Mutations in a minibinder against an Alteromonas chalcone isomerase domain-containing protein

The binder covers a mixed surface on the target, a chalcone isomerase domain-containing protein from Alteromonas sp. KUL49. One part is a run of strands and loops rich in aromatic side chains. Beside it lie a helix carrying both positive and negative charges and further loops that are largely polar.

Target sequence, which may be one domain of the protein: MVLSVFGASINAQQNLPTRITMYVPEAALVGEEMFRYLFWKVYQAQLYAPNGEYSSEQPYALRLTYQRSLDGEKIAERSADEIAQQGGVTDSQLDGWLQQMIAIFPDVKKGDVILGVATEDKYTVFYLNEEEIGRVEDTEFTERFFGIWLDPRTSAPDFRRALLKLPG

Starting sequence of the 72-residue binder: DELKRYIRRIIEIMERMDENGPKSVDEEARELSRSFLREFRGPFYLLFDLYANMSPEEREQLKAVLREMLRQ

The two are predicted to dock like this:
Amino acid sequence: MVLSVFGASINAQQNLPTRITMYVPEAALVGEEMFRYLFWKVYQAQLYAPNGEYSSEQPYALRLTYQRSLDGEKIAERSADEIAQQGGVTDSQLDGWLQQMIAIFPDVKKGDVILGVATEDKYTVFYLNEEEIGRVEDTEFTERFFGIWLDPRTSAPDFRRALLKLPG
Amino acid sequence: DELKRYIRRIIEIMERMDENGPKSVDEEARELSRSFLREFRGPFYLLFDLYANMSPEEREQLKAVLREMLRQ
Repeated sequence: MVLSVFGASINAQQNLPTRITMYVPEAALVGEEMFRYLFWKVYQAQLYAPNGEYSSEQPYALRLTYQRSLDGEKIAERSADEIAQQGGVTDSQLDGWLQQMIAIFPDVKKGDVILGVATEDKYTVFYLNEEEIGRVEDTEFTERFFGIWLDPRTSAPDFRRALLKLPG
Repeated sequence: DELKRYIRRIIEIMERMDENGPKSVDEEARELSRSFLREFRGPFYLLFDLYANMSPEEREQLKAVLREMLRQ
């Protein structure tokens, strides 16, 4: 049913959590994709931006719905490794960001939702299941952290293309 | 080839995780992940952390897939 496909897109906008709509004006889904290793799902990622059109200059939100358990400290460590791979960051910046992420990131289990918001001021706010769990008020962190998924240098370029709805 | 060398190393680390627990290989797993990111642009991030949280049956399935990749 064609209406079911369009209804899903409209329904996603209508069902958006307040945590997305309070930061992202006219928030709508840009794209979504399941992050997986072969058959093993890790998380569903959904990117939200104004009018469904991503720009690094505007606020946006990345919503990760975990499909399996992962340790928060390990998520923080791997996030720091992915940021370092982008290049152009000092060891001091990376260590400071790692410690902040370790302090913020919880252990997750299947069904847990981590929401990362890039605010208009280009700070990062994190939520676990609608509860704010921390902030990093550092504009370069916001660029580099979301760059894990959205930067052309990502370790997962096909995943990036799906999330951004890019051709290819 | 280089990818196969990484896959062999990944399997070796996974087998040691099975025997001695994930903490026994934490630094080695992290260093391999960093080296892999430098060498390849693949979705390798979190693989060992995922593996540590898998059931024994899922672990054997993942290793079997990786071993098949070595044969190609």

The target's aromatic patch runs from F35 to V42, and the segment from R68 to D71 leads into the charged helix, which presents K74, E77, R78, D81, E82 and Q85. The loop from R153 to S155 completes the site. The binder's second helix faces the charged helix, its third crosses the site, and its fourth meets the aromatic patch.

All structures and binding effects described here are computed, and none has been measured. Each candidate carries one mutation in the binder and is compared with the parent sequence, meaning the best design up to that point.

The first candidate carries N53H, and predicted binding is improved. In the binder's third helix, N53 rests against target S69. Histidine keeps that contact, extends it to L70 and forms a hydrogen bond with D71, while binder R30 picks up packing against target E77. The imidazole ring probably suits this loop because it offers both a flat face for packing and a nitrogen that can donate to a carboxylate. N53H enters the parent sequence.

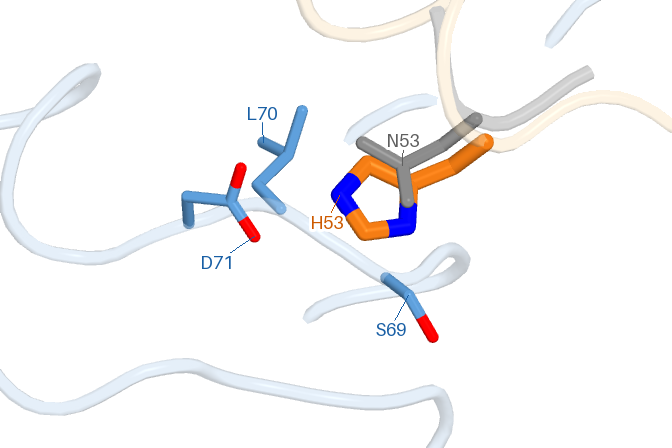
N53H beside target S69, L70 and D71, with the old side chain in gray, the new one in orange and target residues in blue. Here and below, any dashes link polar atoms that lie close in one sampled model; only those that persist from model to model count as bonds in the text.

With P43G, in the loop before the third helix, the modelled interaction gets much weaker. The proline packs against target F35 and makes a backbone hydrogen bond to Y37, and glycine retains only the hydrogen bond. Farther away, binder R30 exchanges its salt bridge with target D81 for one with E77 and approaches the like-charged K74, while binder L50 gains contact with target L70. Removing the proline ring takes away both nonpolar surface and a restraint on the backbone, which may let the binder settle differently. P43 is retained.

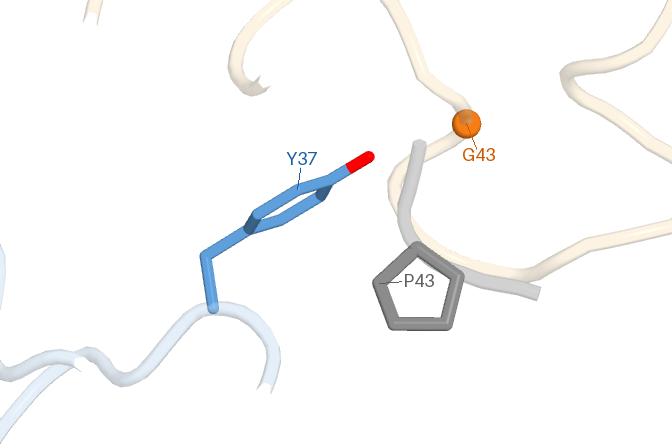
P43G and target Y37, with the old binder laid onto the new pose.

R41P, in the same binder loop, is predicted to impair binding. The arginine only grazes the target loop from P152 to P157, and proline is left with a faint contact to S155. A backbone hydrogen bond appears between binder G42 and target S155, but the design still falls behind. Such light contacts explain little; proline may restrict the loop unfavorably, or a long polar side chain may be useful here. The parent sequence keeps R41.

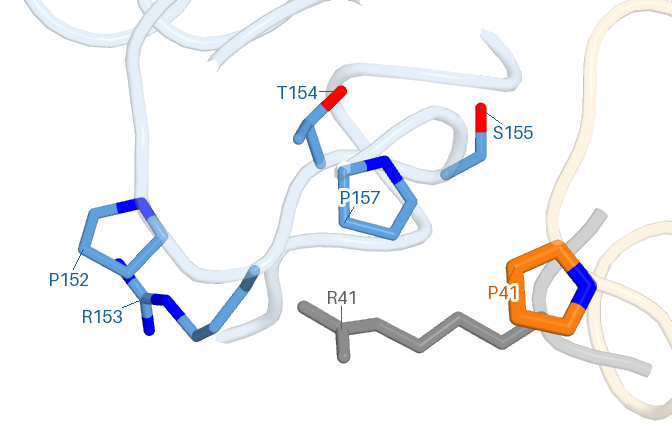
R41P next to target P152, R153, T154, S155 and P157.

The next candidate, L50Q, greatly reduces predicted binding. In the parent sequence, this third-helix leucine lies against target R68, whose side chain has a nonpolar stretch below its charged tip. The mutant cannot be placed on the target with confidence, so its contacts are unknown. A reasonable inference is that a polar amide is poorly tolerated where leucine supplies hydrophobic packing. The mutation is dropped.

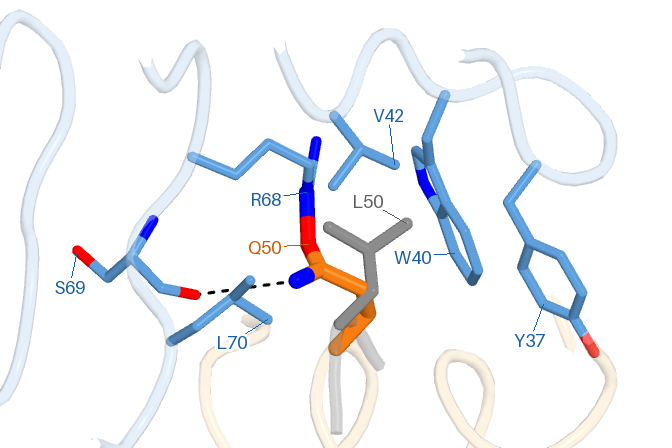
L50Q with target Y37, W40, V42, R68, S69 and L70.

For L62H, in the fourth helix, the modelled interaction gets stronger. Leucine packs against target W40 alone, whereas histidine contacts Y37, L38 and W40 and hydrogen-bonds to Y37. A ring with polar nitrogens plausibly fits this aromatic patch better than a purely aliphatic group.

Other contacts shift as well. Binder Y45 gains a hydrogen bond to target E82, binder D49 packs against target R78, and binder L50 moves from target R68 to V42. The backbone hydrogen bond from binder P43 to target Y37 disappears. The parent sequence becomes N53H/L62H.

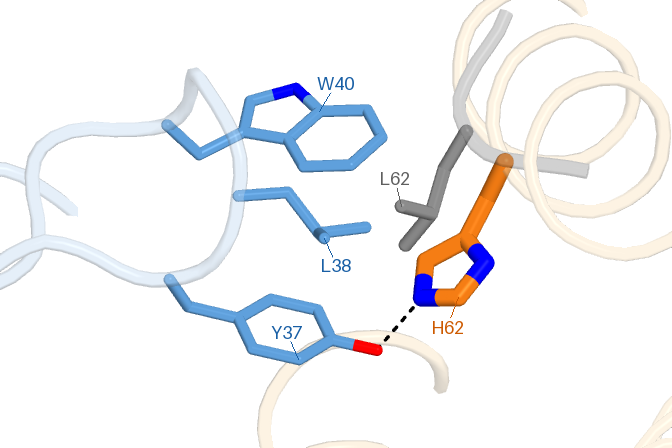
L62H among target Y37, L38 and W40.

Y45F lies near the start of the third helix, and predicted binding is reduced. The tyrosine packs against target R78 and E82 and hydrogen-bonds to E82. Phenylalanine preserves the packing and adds contact with target F35, but it has no hydroxyl with which to make the hydrogen bond. The added nonpolar contact apparently does not make up for losing a polar partner for the glutamate. The mutation is not kept.

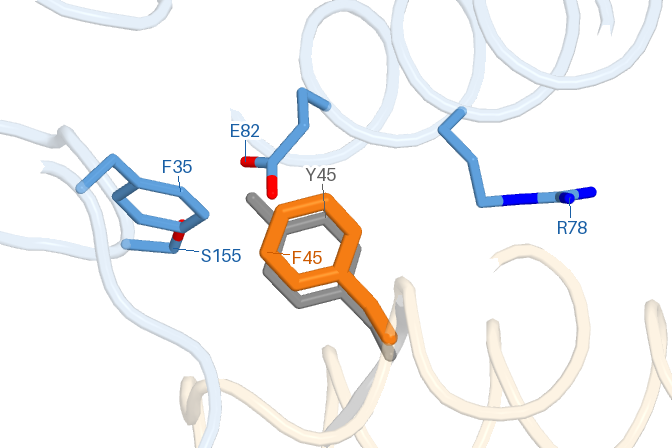
Y45F with target F35, R78, E82 and S155.

Y45H, at the same position, is also predicted to impair binding. Histidine maintains the hydrogen bond to target E82, but the smaller ring loses the packing against R78 and E82. Together with the phenylalanine result, this suggests that the present parent sequence benefits from both the packing and the hydrogen bond of tyrosine. It remains N53H/L62H.

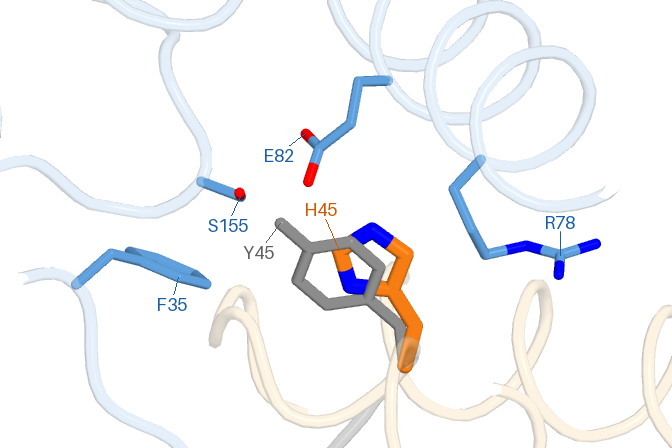
Y45H with target F35, R78, E82 and S155.

When the third helix receives L47A, predicted binding is improved. Both leucine and alanine pack against target Y37, and the only new contact is between binder Q61 and target W40. A methyl group is therefore enough to maintain contact with the tyrosine. Less bulk may let the neighboring helices sit more comfortably on the aromatic patch, although the contacts do not establish this. The parent sequence becomes N53H/L62H/L47A.

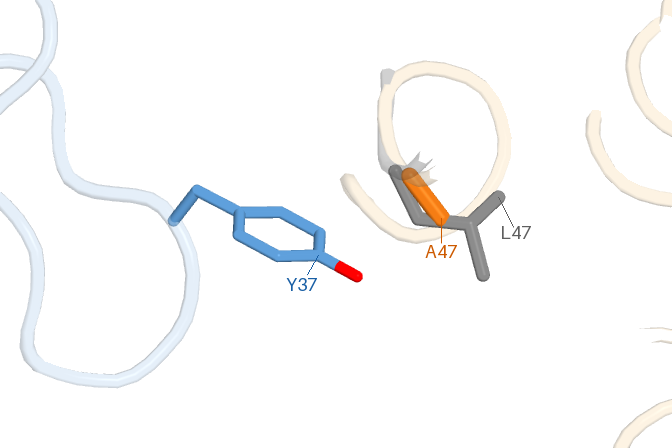
L47A beside target Y37.

R41K leaves predicted binding essentially unchanged. In the current parent sequence, the loop arginine packs against target Q85 and hydrogen-bonds to the backbone of R153. Lysine instead bonds to the backbone of T154 and packs against S155, and binder Q61 loses its contact with target W40. Either long, positive side chain seems able to find a backbone partner in this target loop, which proline's side chain cannot do. R41 stays.

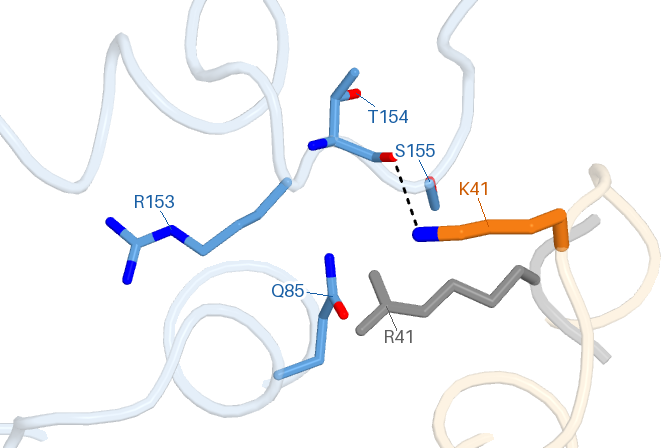
R41K near target Q85, R153, T154 and S155.

Y45H is now made in the parent sequence containing L47A, and the modelled interaction gets stronger. Here the tyrosine packs against and hydrogen-bonds to target E82, but it no longer packs against R78. Histidine again keeps only the hydrogen bond. Around it, binder R41 bonds to the backbone of target T154, binder L46 shifts from target R78 to Y37, and binder L50 regains target R68. The contacts of binder A47 with target Y37 and binder Q61 with target W40 are lost.

The two Y45H candidates differ only at binder position 47, so the predicted effect of histidine depends on that neighbor. With alanine there, tyrosine may have less packing to give up, and the helix may be freer to adjust. Y45H is carried forward, giving N53H/L62H/L47A/Y45H.

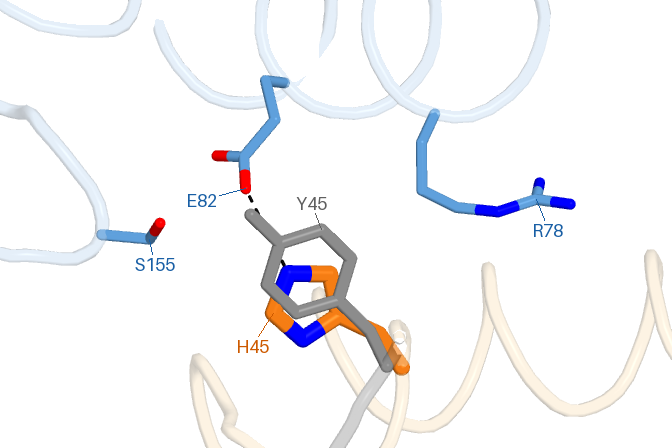
Y45H in the binder carrying L47A, with target R78, E82 and S155.

With R30K, in the second helix, the modelled interaction is about as strong as before. Arginine packs against target E77 and forms a salt bridge with D81, but it also lies near the positive R78. Lysine retains only the E77 packing. The loss of an attraction may be offset by the loss of a repulsion. The parent sequence is left as it is.

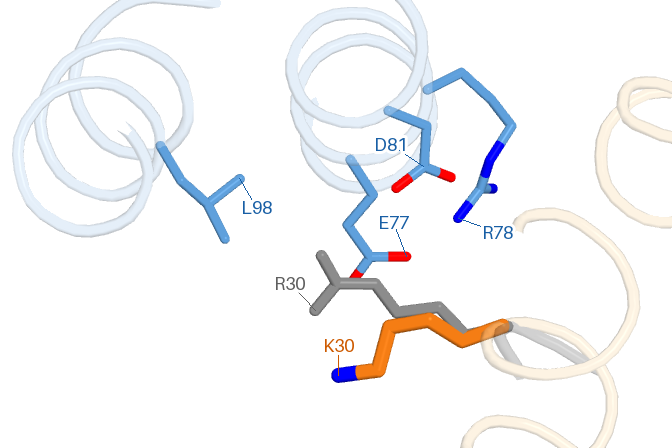
R30K facing target E77, R78, D81 and L98.

R30M removes the charge at that position, and predicted binding is again about the same. Like lysine, methionine packs against target E77 without the salt bridge to D81 or the close approach to R78. All three residues offer a long, flexible chain, and a positive charge appears to bring little net benefit on this mixed-charge surface. R30 is retained.

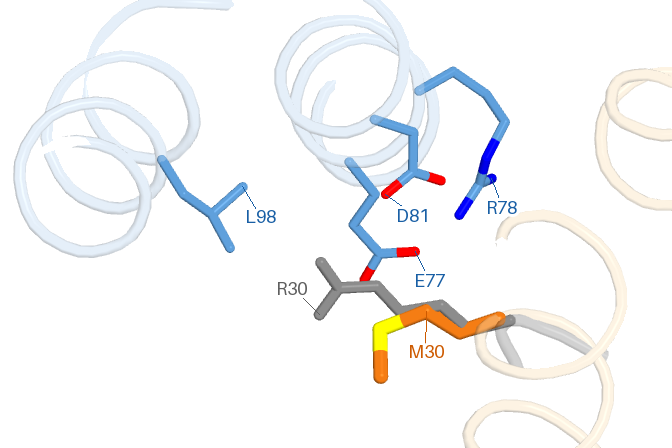
R30M facing target E77, R78, D81 and L98.

H53Y has no clear effect on predicted binding. Tyrosine reproduces the histidine's packing against target S69 and L70 and its hydrogen bond to D71. It also packs against D71, while binder L50 loses contact with target R68. The position seems to accept either ring, consistent with both being able to cover the loop and donate a hydrogen bond. H53 remains in the parent sequence.

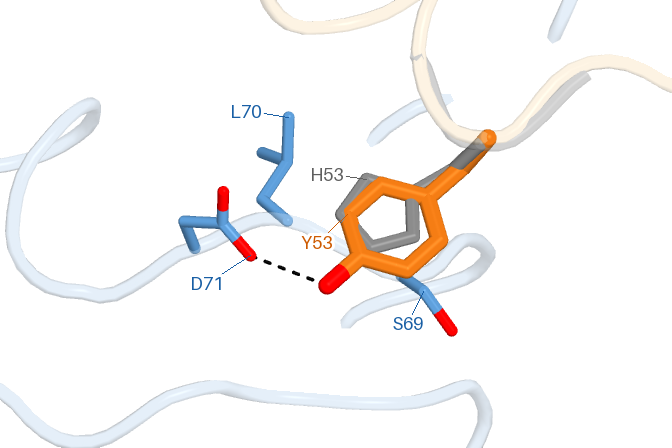
H53Y beside target S69, L70 and D71.

For I7L, in the first helix, predicted binding is practically unchanged. Neither side chain makes a lasting contact with the target. Binder L50 loses its packing against target R68, and binder E58 loses a hydrogen bond to target W40, without an evident cost. A conservative exchange away from the interface appears to be tolerated, but it is not adopted.

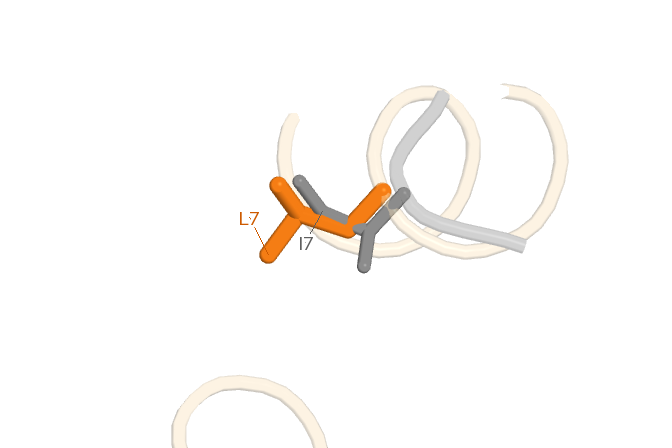
I7L, with no target residue close enough to be drawn.

E58Y, in the fourth helix, is predicted to impair binding severely. The glutamate forms a salt bridge with target R68 and a hydrogen bond with W40, whereas tyrosine finds no consistent partner. Packing also disappears between binder L46 and target Y37, and between binder H62 and target L38. Since the W40 hydrogen bond is lost with little effect in I7L, the likelier causes are the missing charge pair and a poor fit of the bulky ring. E58 is kept.

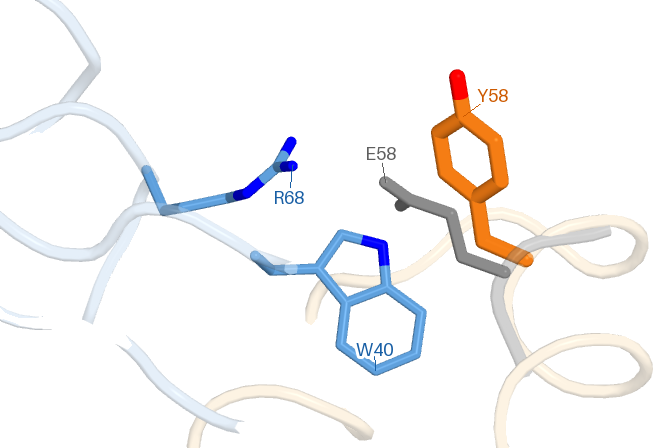
E58Y with target W40 and R68.

L50I leaves the strength of the modelled interaction much the same. Leucine now packs against target Y37, V42, R68 and L70, and isoleucine keeps Y37 and R68. The hydrogen bond from binder E58 to target W40 and the packing of binder H62 against target L38 are also lost. Set beside L50Q, this suggests that hydrophobic character matters more here than the exact branching of the side chain. L50 stays.

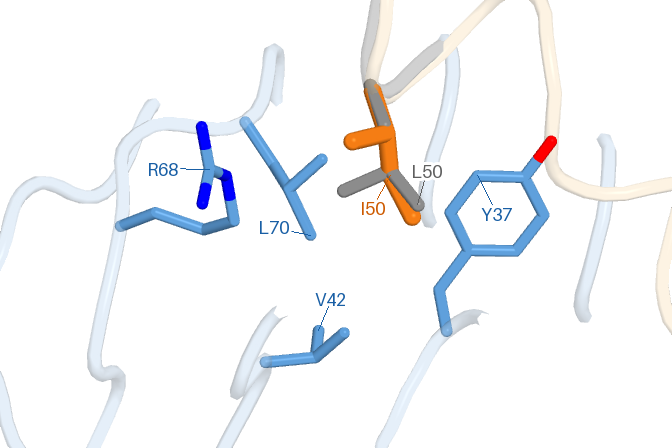
L50I among target Y37, V42, R68 and L70.

The best design overall is Y45H/L47A/N53H/L62H. Its predicted binding is greatly improved over the starting sequence, and its interface is modelled with confidence.

Final sequence: DELKRYIRRIIEIMERMDENGPKSVDEEARELSRSFLREFRGPFHLAFDLYAHMSPEEREQHKAVLREMLRQ

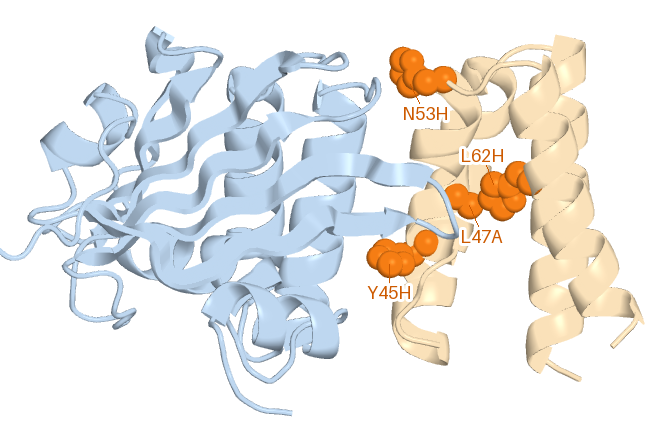
The whole final complex, with the target in pale blue, the binder in pale orange and the side chains that differ from the start as orange spheres.

For this target, the predictions favor a binder that combines hydrophobic packing with polar rings. Binder position 50 calls for an aliphatic residue, leucine or isoleucine, against target Y37 and R68. Histidine at binder position 62 suits target Y37, L38 and W40, and histidine or tyrosine at binder position 53 covers target S69 and L70 while bonding to D71. Binder position 45 favors a hydrogen-bond partner for target E82: tyrosine when binder residue 47 is leucine, and histidine in the preferred pairing with alanine.

The predictions also favor keeping binder E58 opposite target R68, proline at binder position 43 by the aromatic patch, and arginine or lysine at binder position 41 near the backbone of target R153 and T154. Binder position 30 accepts a long side chain with or without charge. Binder D26, R34 and D49 pair with target K74, D81 and R78, respectively, but their importance is untested. The binder changes to avoid are phenylalanine at 45 (tried only alongside L47), proline at 41 and, above all, glycine at 43, glutamine at 50 and tyrosine at 58.